The target was a gamma-glutamylcyclotransferase AIG2-like domain-containing protein from Micrococcales: MTRPEERHVERIFSFGTLQDPVVQASLFGRPLVARADSLHGWALRDIRIDDAEVVALSGLDMHPALVETGSTQDVVCGAILEVTPKELVDADVYERRTFHRISVVLESGTRAWAYVPSS

The starting binder was a nanobody (VHH), numbered here sequentially along its chain: QVQLQESGGGLVQAGGSLRLSCKASGILLSNYLTTWYRQAPGKERELVALILPGGSTNTVDSVKGRFTISRDNVQNTVYLEMNNLKPEDTAVYYCNANRPLGGVRYWGQGTQVTVSS

Co-folded model of the target and the binder:
């Protein structure tokens, strides 16, 4: 018997494909409540990511990723997506350890999870 | 190097059928969210269909019942079966493999589908 959730809303900051309701419905079985927001002190940079699922010798590719810069002039625009704690665990699985989540505070003052490179 | 190669596009009369293929090298598509997008002239790229690593699929309402996405893990290929094609399905179709939260994504070059009335 599963305990009731004491808090049933977690928040993910997304700058990418998770903002699409079709992707949301496919991953979670429902469209998510979404609101525009921004992350200061971070930038999107193309970086080399060691994707463990790449089988070729030259498999490190450049991907846009959140990189902390510390400059308040750097802003990433995106959306807050409301998920349940179980849905948050499912989100971690889809990243397959290439990315992990950290807690950030957005421009609105809202605390959310952002996914950053694991290495 | 990771590559996604689309094929199977072409010119077809309305009511006809095409099967698009997205063959991957350098990754196993069974480990990615694989998506077909399309972009008609003057329009934004739009999601058409997707398949999850576990094999579950979804299609957008405008093509539901006409388009089917599937994956062949032996051939490392994702397909888009397109039936009862309409002129509004005319677009360049793109294959995408991604992890939706962190930013890992791979794109194919696209294949043109043209549906004449």
């Amino acid at each position: 018997m599963t305990r009731p959730e004491e808090r049933h809303v977690e928040r993910i900051f997304s700058f990418g494909t998770l903002q699409d309701p079709v992707v949301q419905a496919s991953l979670f079985g429902r469209p998510l409540v979404a609101r525009a927001d921004s992350l200061h002190g971070w930038a999107l940079r193309d970086i080399r990511i060691d994707d463990a699922e790449v089988v070729a010798l030259s498999g490190l590719d450049m991907h846009p990723a959140l990189v902390e810069t510390g400059s308040t002039q750097d802003v990433v625009c995106g959306a807050i997506l409301e998920v349940t704690p179980k849905e948050l665990v499912d989100a971690d699985v889809y990243e397959r350890r290439t990315f992990h989540r950290i807690s950030v505070v957005l421009e609105s003052g809202t605390r959310a999870w952002a996914y950053v490179p694991s290495s | 190097q990771v590559q996604l190669q689309e094929s199977g596009g072409g010119l077809v009369q309305a009511g006809g059928s095409l099967r698009l293929s997205c063959k991957a090298s350098g990754i196993l598509l069974s480990n990615y969210l694989t998506t077909w997008y399309r972009q008609a002239p003057g329009k934004e790229r739009e999601l058409v269909a997707l398949i999850l690593p576990g094999g579950s699929t979804n299609t957008v309402d405008s093509v539901k019942g006409r388009f089917t996405i599937s994956r062949d893990n032996v051939q490392n290929t994702v397909y888009l079966e397109m039936n009862n094609l309409k002129p509004e399905d005319t677009a360049v179709y793109y294959c995408n493999a991604n992890r939706p939260l962190g930013g890992v994504r791979y794109w194919g070059q696209g294949t043109q589908v043209t549906v004449s009335s």

The site combined a hydrophobic helical surface (target L18, V22, V23 and L27), a region around target H63 and F99, and charged target residues including D51, E95 and R96. The nanobody's CDR2 initially met the helical surface, while CDR3 supplied most other contacts. Its L101 lay against target I12, L18, A91, E95 and Y115.

All structures were computed, and every effect on binding came from an interface score rather than an experiment. Each step modified the incumbent, the best design so far, and its substitutions were carried forward only if they beat it.

## Step 1: CDR1 and CDR3

N31S, R99Y and G102S together were predicted to boost binding, giving a new incumbent. Binder R99 had formed a salt bridge with target D51 but sat near the like-charged R96. Y99 instead packed against target E95, R96, T98 and F99. S102 kept the backbone hydrogen bond to target E95, added another and contacted target F99, while S31 hydrogen-bonded to target E53. Any of the three could have contributed.

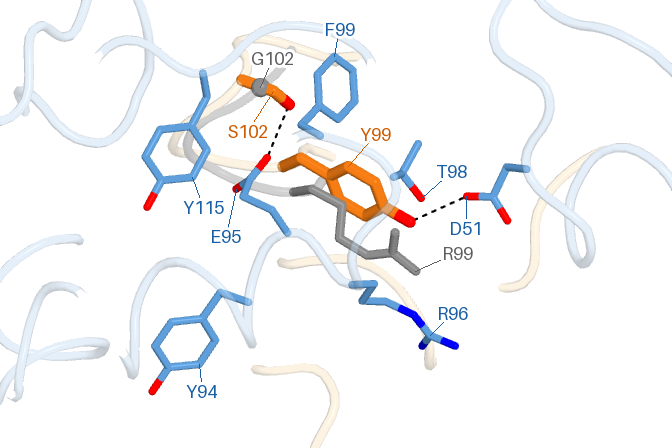
R99Y and G102S near target D51, E95, R96 and F99, with old side chains gray, new ones orange and target residues blue. Only one of the repeated predictions is pictured each time, with dashes for its possible hydrogen bonds; only those that persist from model to model count as bonds in the text.

## Step 2: The middle of CDR3

P100V, L101N and S102Y were predicted to destabilize the complex severely. No reliable binding pose emerged. P100 had rested on target L18 and L27, and L101 in largely hydrophobic surroundings. Polar asparagine probably suited those poorly, though the losses of proline and serine were also suspects.

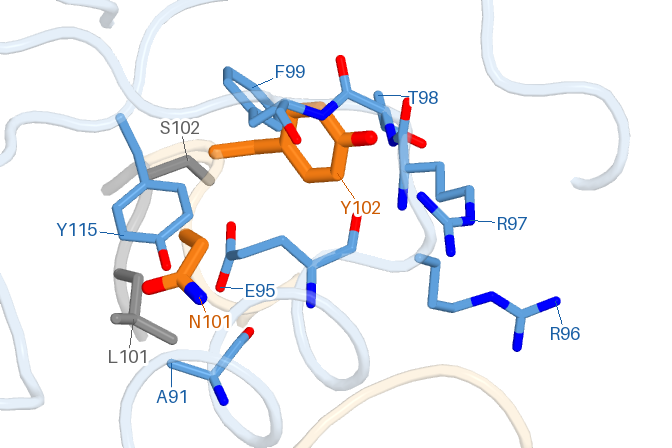
L101N and S102Y overlaid on the earlier pose, near target A91, E95, F99 and Y115.

## Step 3: Position 104

V104L, in CDR3, was superior by the score and was kept. Both side chains packed against target H63 and F99. With the partners unchanged, leucine's extra reach may have given a closer fit against the two rings.

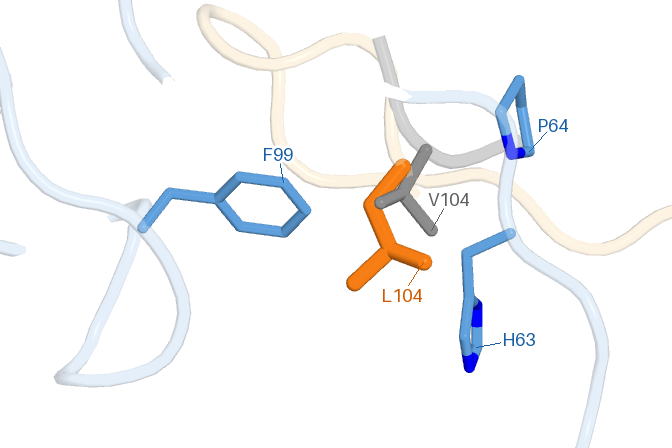
V104L beside target H63, P64 and F99.

## Step 4: Position 103

With G103I in CDR3, the nanobody was predicted to bind far worse. Glycine had only grazed target F15 and P64, and the variant could not be placed with confidence. A branched side chain may have lacked room or restricted the loop's backbone.

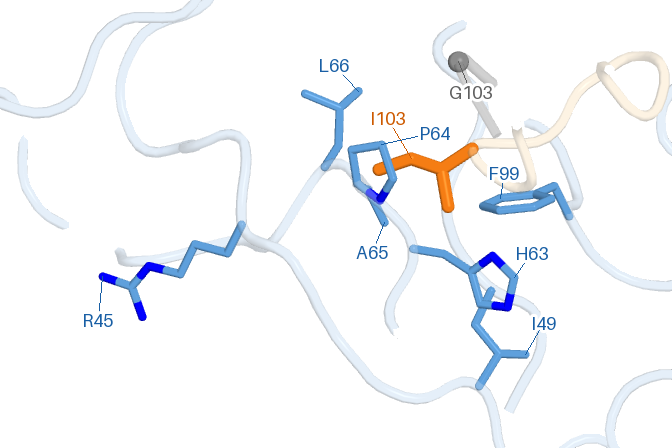
G103I overlaid on the earlier pose, near target H63, P64 and F99.

## Step 5: Position 100

P100I was predicted to diminish binding sharply. Isoleucine preserved proline's packing on target L27 and Y94, but a backbone hydrogen bond to target L18 gave way to one with E95. Nearby, binder Y99 lost contact with target R96, and S102 lost a hydrogen bond to target E95. Proline's ring probably held CDR3 in a shape that served its neighbors.

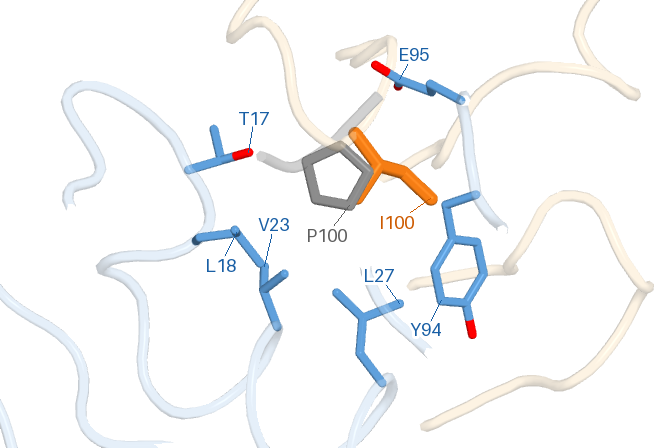
P100I among target L18, L27, Y94 and E95.

## Step 6: CDR2 and CDR3

The combination of L50I, Y99W and S102N was far inferior by the score. The nanobody shifted on the target. I50 no longer reached target V22, W99 lost E95, and N102 traded serine's hydrogen bonds to E95 for contact with F15. Binder L104 also left both target rings, so the disturbance spread beyond the substituted positions.

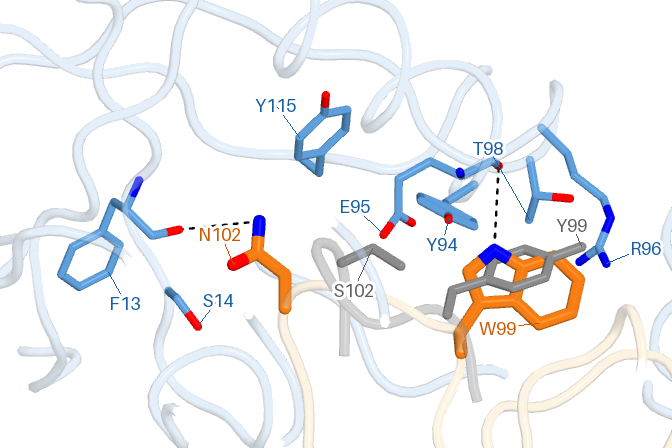
Y99W and S102N near target Y94, E95, R96 and T98.

## Step 7: Positions 31, 99 and 103

S31T, Y99D and G103K were predicted to diminish binding greatly. The modelling found no convincing pose. S31 had been only a marginal contact here, but aspartate replaced a well-packed ring with a negative charge near target E95, and lysine added bulk at position 103. Either was a plausible cause.

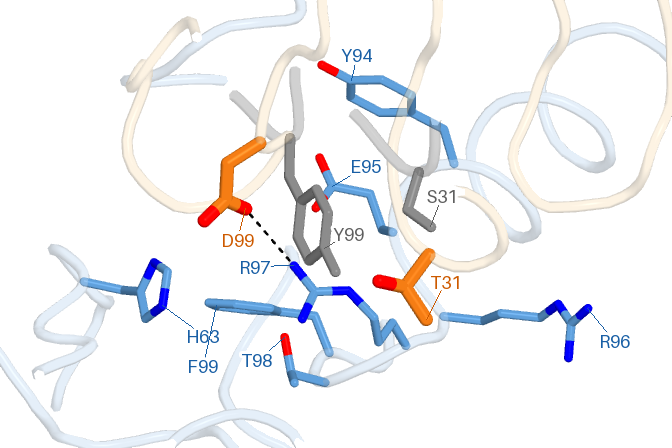
Y99D and S31T with target E95, R96, T98 and F99.

## Step 8: Position 99

Y99R, restoring the original residue, was predicted to bind worse. Arginine made salt bridges with target D51 and E53 and a hydrogen bond to T98, but gave up tyrosine's broad packing and again approached target R96. This isolated comparison favored tyrosine, suggesting that a neutral ring suited the mixed charges better than a cation did.

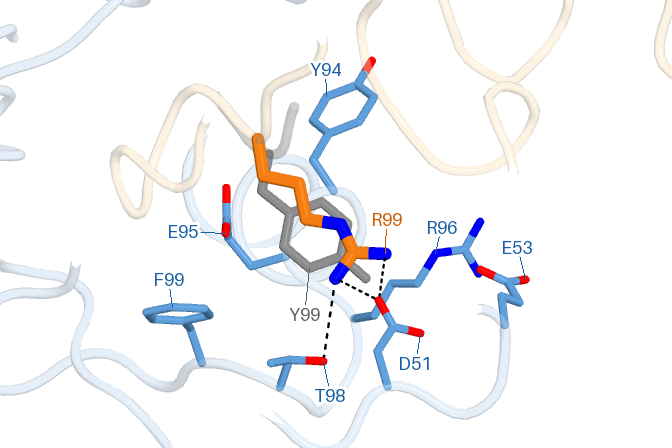
Y99R near target D51, E53, R96 and T98.

## Step 9: CDR2

L50K with N58H was predicted to destabilize the complex greatly. L50 had covered target V22, V23 and S26, while N58 touched V22 and hydrogen-bonded to S26. The variant's placement was uncertain. Putting a charge against valines was probably costly, and histidine may not have reproduced the hydrogen bond.

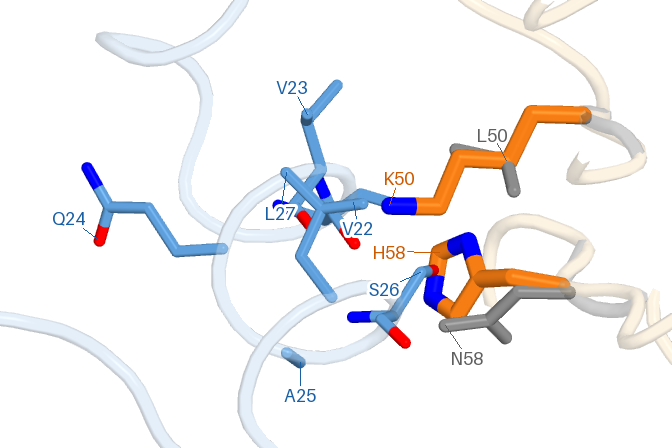
L50K and N58H overlaid on the earlier pose, near target V22, V23 and S26.

## Step 10: Positions 31 and 102

S31F and S102K produced a design far inferior by the score, with no dependable pose. Both replaced serine with something much larger. Although target E95 was acidic, lysine may have been too long to take over S102's close hydrogen bonding to it. Phenylalanine's share of the loss was unresolved.

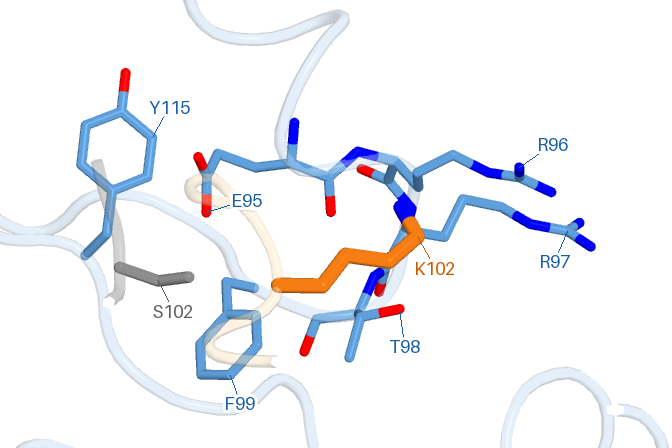
S102K overlaid on the earlier pose, near target E95, F99 and Y115.

## Step 11: Position 103

G103A was predicted to bind much worse. Alanine packed against target F15, L44 and P64, where glycine had made little contact, so the contacts did not explain the loss. Taken with G103I, this suggested that the loop needed glycine's backbone freedom or its lack of a side chain.

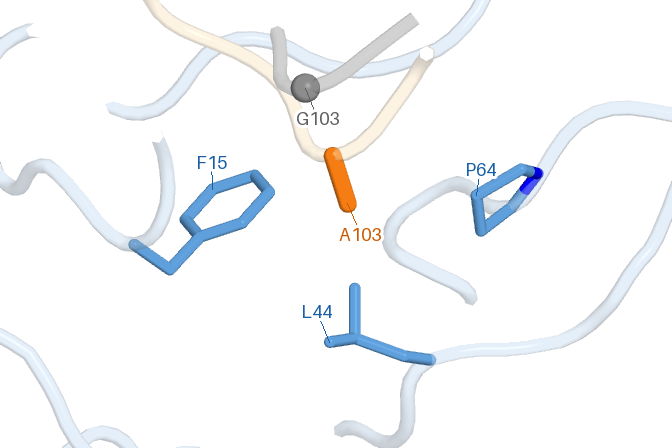
G103A beside target F15, L44 and P64.

## Step 12: Positions 52 and 98

L52I and N98E were predicted to stabilize the complex and joined the incumbent. In CDR2, I52 retained contact with target S26 and added the hydrophobic L27. In CDR3, E98 kept asparagine's hydrogen bond to target T17 and also packed against it. These gains apparently outweighed the lost contact between framework L47 and target V22, but neither substitution was tested alone.

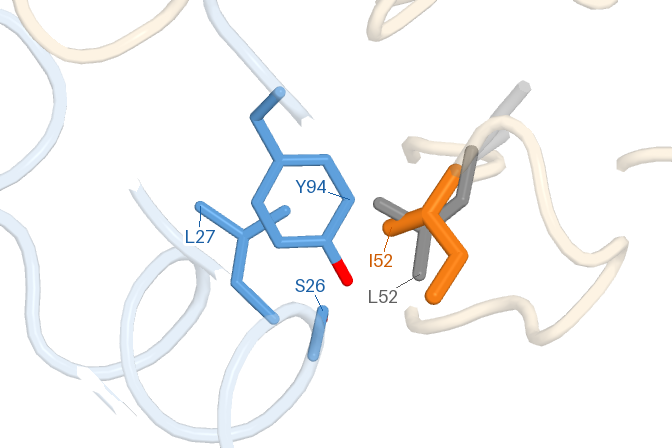
L52I near target S26, L27 and Y94.

## Step 13: Positions 99 and 106

Y99M plus Y106R, both in CDR3, was predicted to diminish binding substantially. In the new incumbent, both tyrosines had hydrogen-bonded to target D51. Methionine kept much of the packing but lost the hydrogen bonds to D51 and T98. R106 left target D51 and H63 for L57, S58, L60 and a salt bridge with D61, while CDR1 lost target V54 and V55. The new contacts apparently could not compensate.

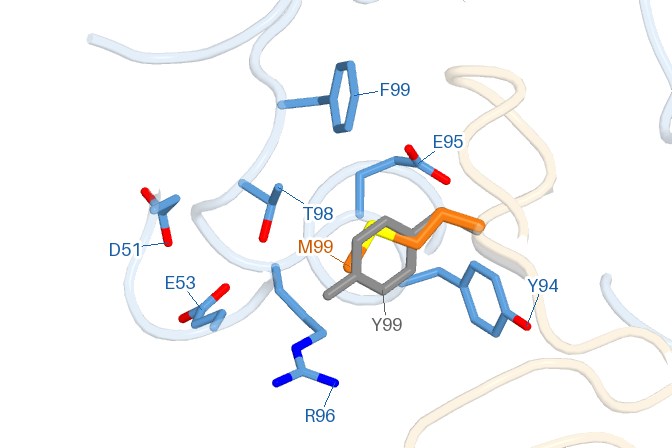
Y99M near target D51, E95, T98 and F99.

## Step 14: Positions 26 and 102

After G26L and S102R, predicted binding was far worse, and no pose was trustworthy. G26, in CDR1, had made a backbone-to-backbone hydrogen bond with target V55. Leucine could have disturbed that geometry, or arginine could have crowded the space between target E95 and F99.

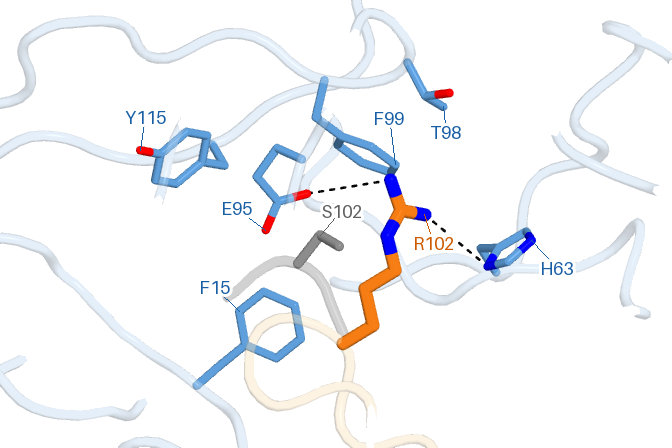
S102R near target F15, E95 and F99.

## Step 15: Positions 28 and 102

L28V and S102V were strongly inferior by the score. Position 28, in CDR1, made only glancing contact before and after. V102 still touched target F99 but lost both hydrogen bonds to E95. The pose moved, and CDR1 lost its hold on target V54 and V55. Valine's lack of a hydroxyl offered a likely, though unisolated, explanation.

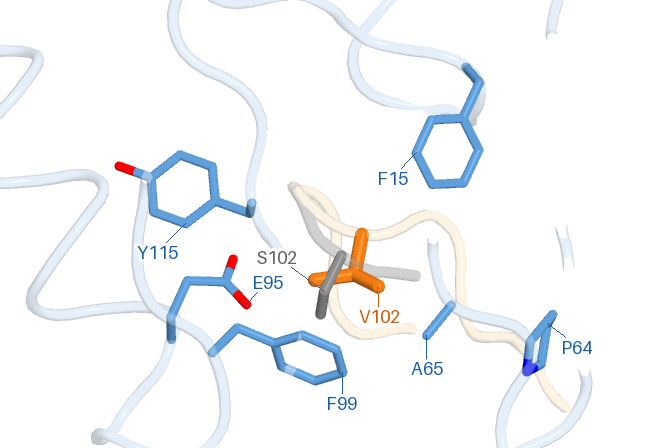
S102V near target E95, F99 and Y115.

## Step 16: Position 33

L33V, in CDR1, was predicted to destabilize the complex. Leucine had only brushed target T17 and V23, whereas valine packed on Y94, and binder L104 gained target I49. These contacts left the decline unexplained.

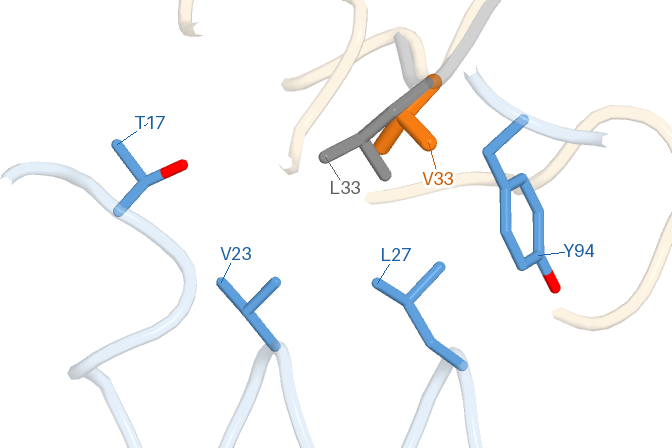
L33V with target T17, V23, L27 and Y94.

## Step 17: Positions 52, 104 and 106

The variant carrying I52M, L104V and Y106W was predicted to bind much worse. M52 added target Y94, but the shorter V104 lost D51 and H63, keeping F99 and gaining A65. W106 hydrogen-bonded to target H63 instead of D51, and binder S31 lost E53 and R96. Valine had already trailed leucine at 104, so it probably contributed.

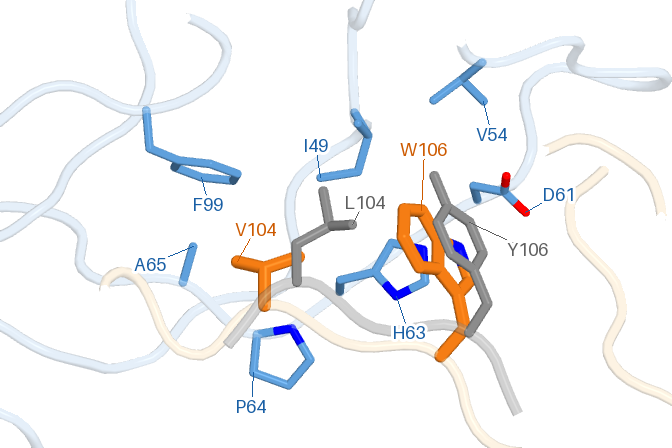
L104V and Y106W near target H63, A65 and F99.

## Step 18: Positions 54, 99 and 101

G54D, Y99R and L101F were predicted to cause a large drop in binding. Position 54, in CDR2, had no persistent target contact in either form. F101 kept leucine's partners and added target F28 and Y94. R99 formed a salt bridge with target D51 but lost T98 and F99 and sat near R96. Since Y99R had been unfavorable alone, phenylalanine's own effect remained unclear.

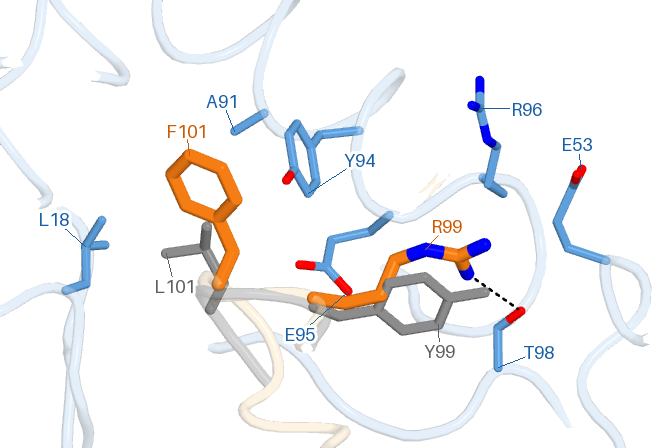
L101F and Y99R near target L18, Y94, E95 and R96.

## Step 19: CDR1 and CDR2

I27G, L28Y and P53A were far inferior by the score. Shrinking binder I27 and P53 removed their packing on target V54 and Y94, respectively, while Y28 only skimmed target E53. Binder G26 also lost its hydrogen bond to target V55. These peripheral contacts may have mattered collectively.

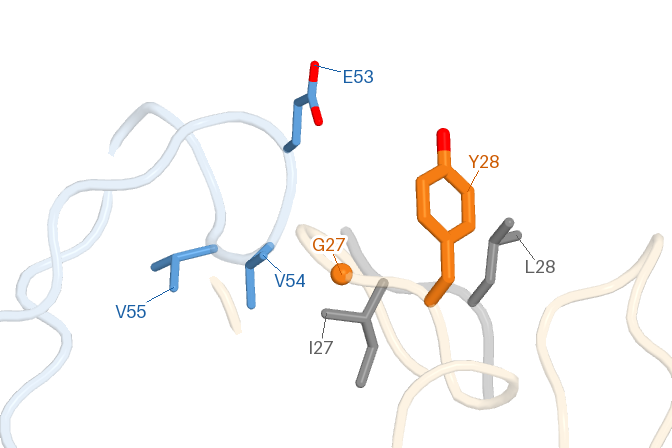
I27G and L28Y near target E53, V54 and V55.

## The resulting design

The best design came from step 12 and carried N31S, L52I, N98E, R99Y, G102S and V104L. It had a confidently modelled interface and was predicted to bind far better than the start.

Its sequence was: QVQLQESGGGLVQAGGSLRLSCKASGILLSSYLTTWYRQAPGKERELVALIIPGGSTNTVDSVKGRFTISRDNVQNTVYLEMNNLKPEDTAVYYCNAEYPLSGLRYWGQGTQVTVSS

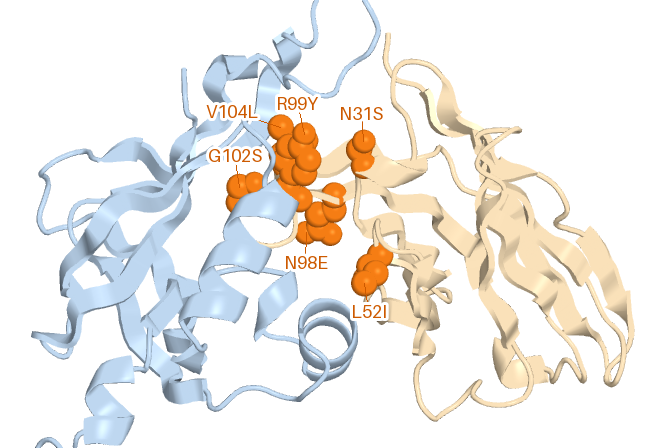
The final complex, with the target pale blue, the binder pale orange and side chains differing from the start as orange spheres.

## What the target wanted

The predictions favored an interface carried by CDR3. Single substitutions gave the clearest evidence: tyrosine at 99 against target E95, R96 and F99, proline at 100 against target L27 and Y94, glycine at 103, and leucine at 104 against target H63 and F99. Leucine also beat valine at 33, in CDR1.

Combined substitutions more tentatively favored a hydrophobic side chain at 101, a small hydrogen-bonding serine at 102 for target E95, and tyrosine at 106 for target D51 and H63. Around this core, binder L50 and I52 covered the helical surface, with N58 bonding to target S26 and E98 to target T17. Binder G26, I27 and S31 held target V55, V54 and E53.

The predictions argued against adding a side chain at 103, enlarging 102, placing charge on the hydrophobic helical surface, or trading the tyrosine at 99 for salt bridges. Extra contacts alone were a poor guide, since several variants gained them and were still predicted to bind worse.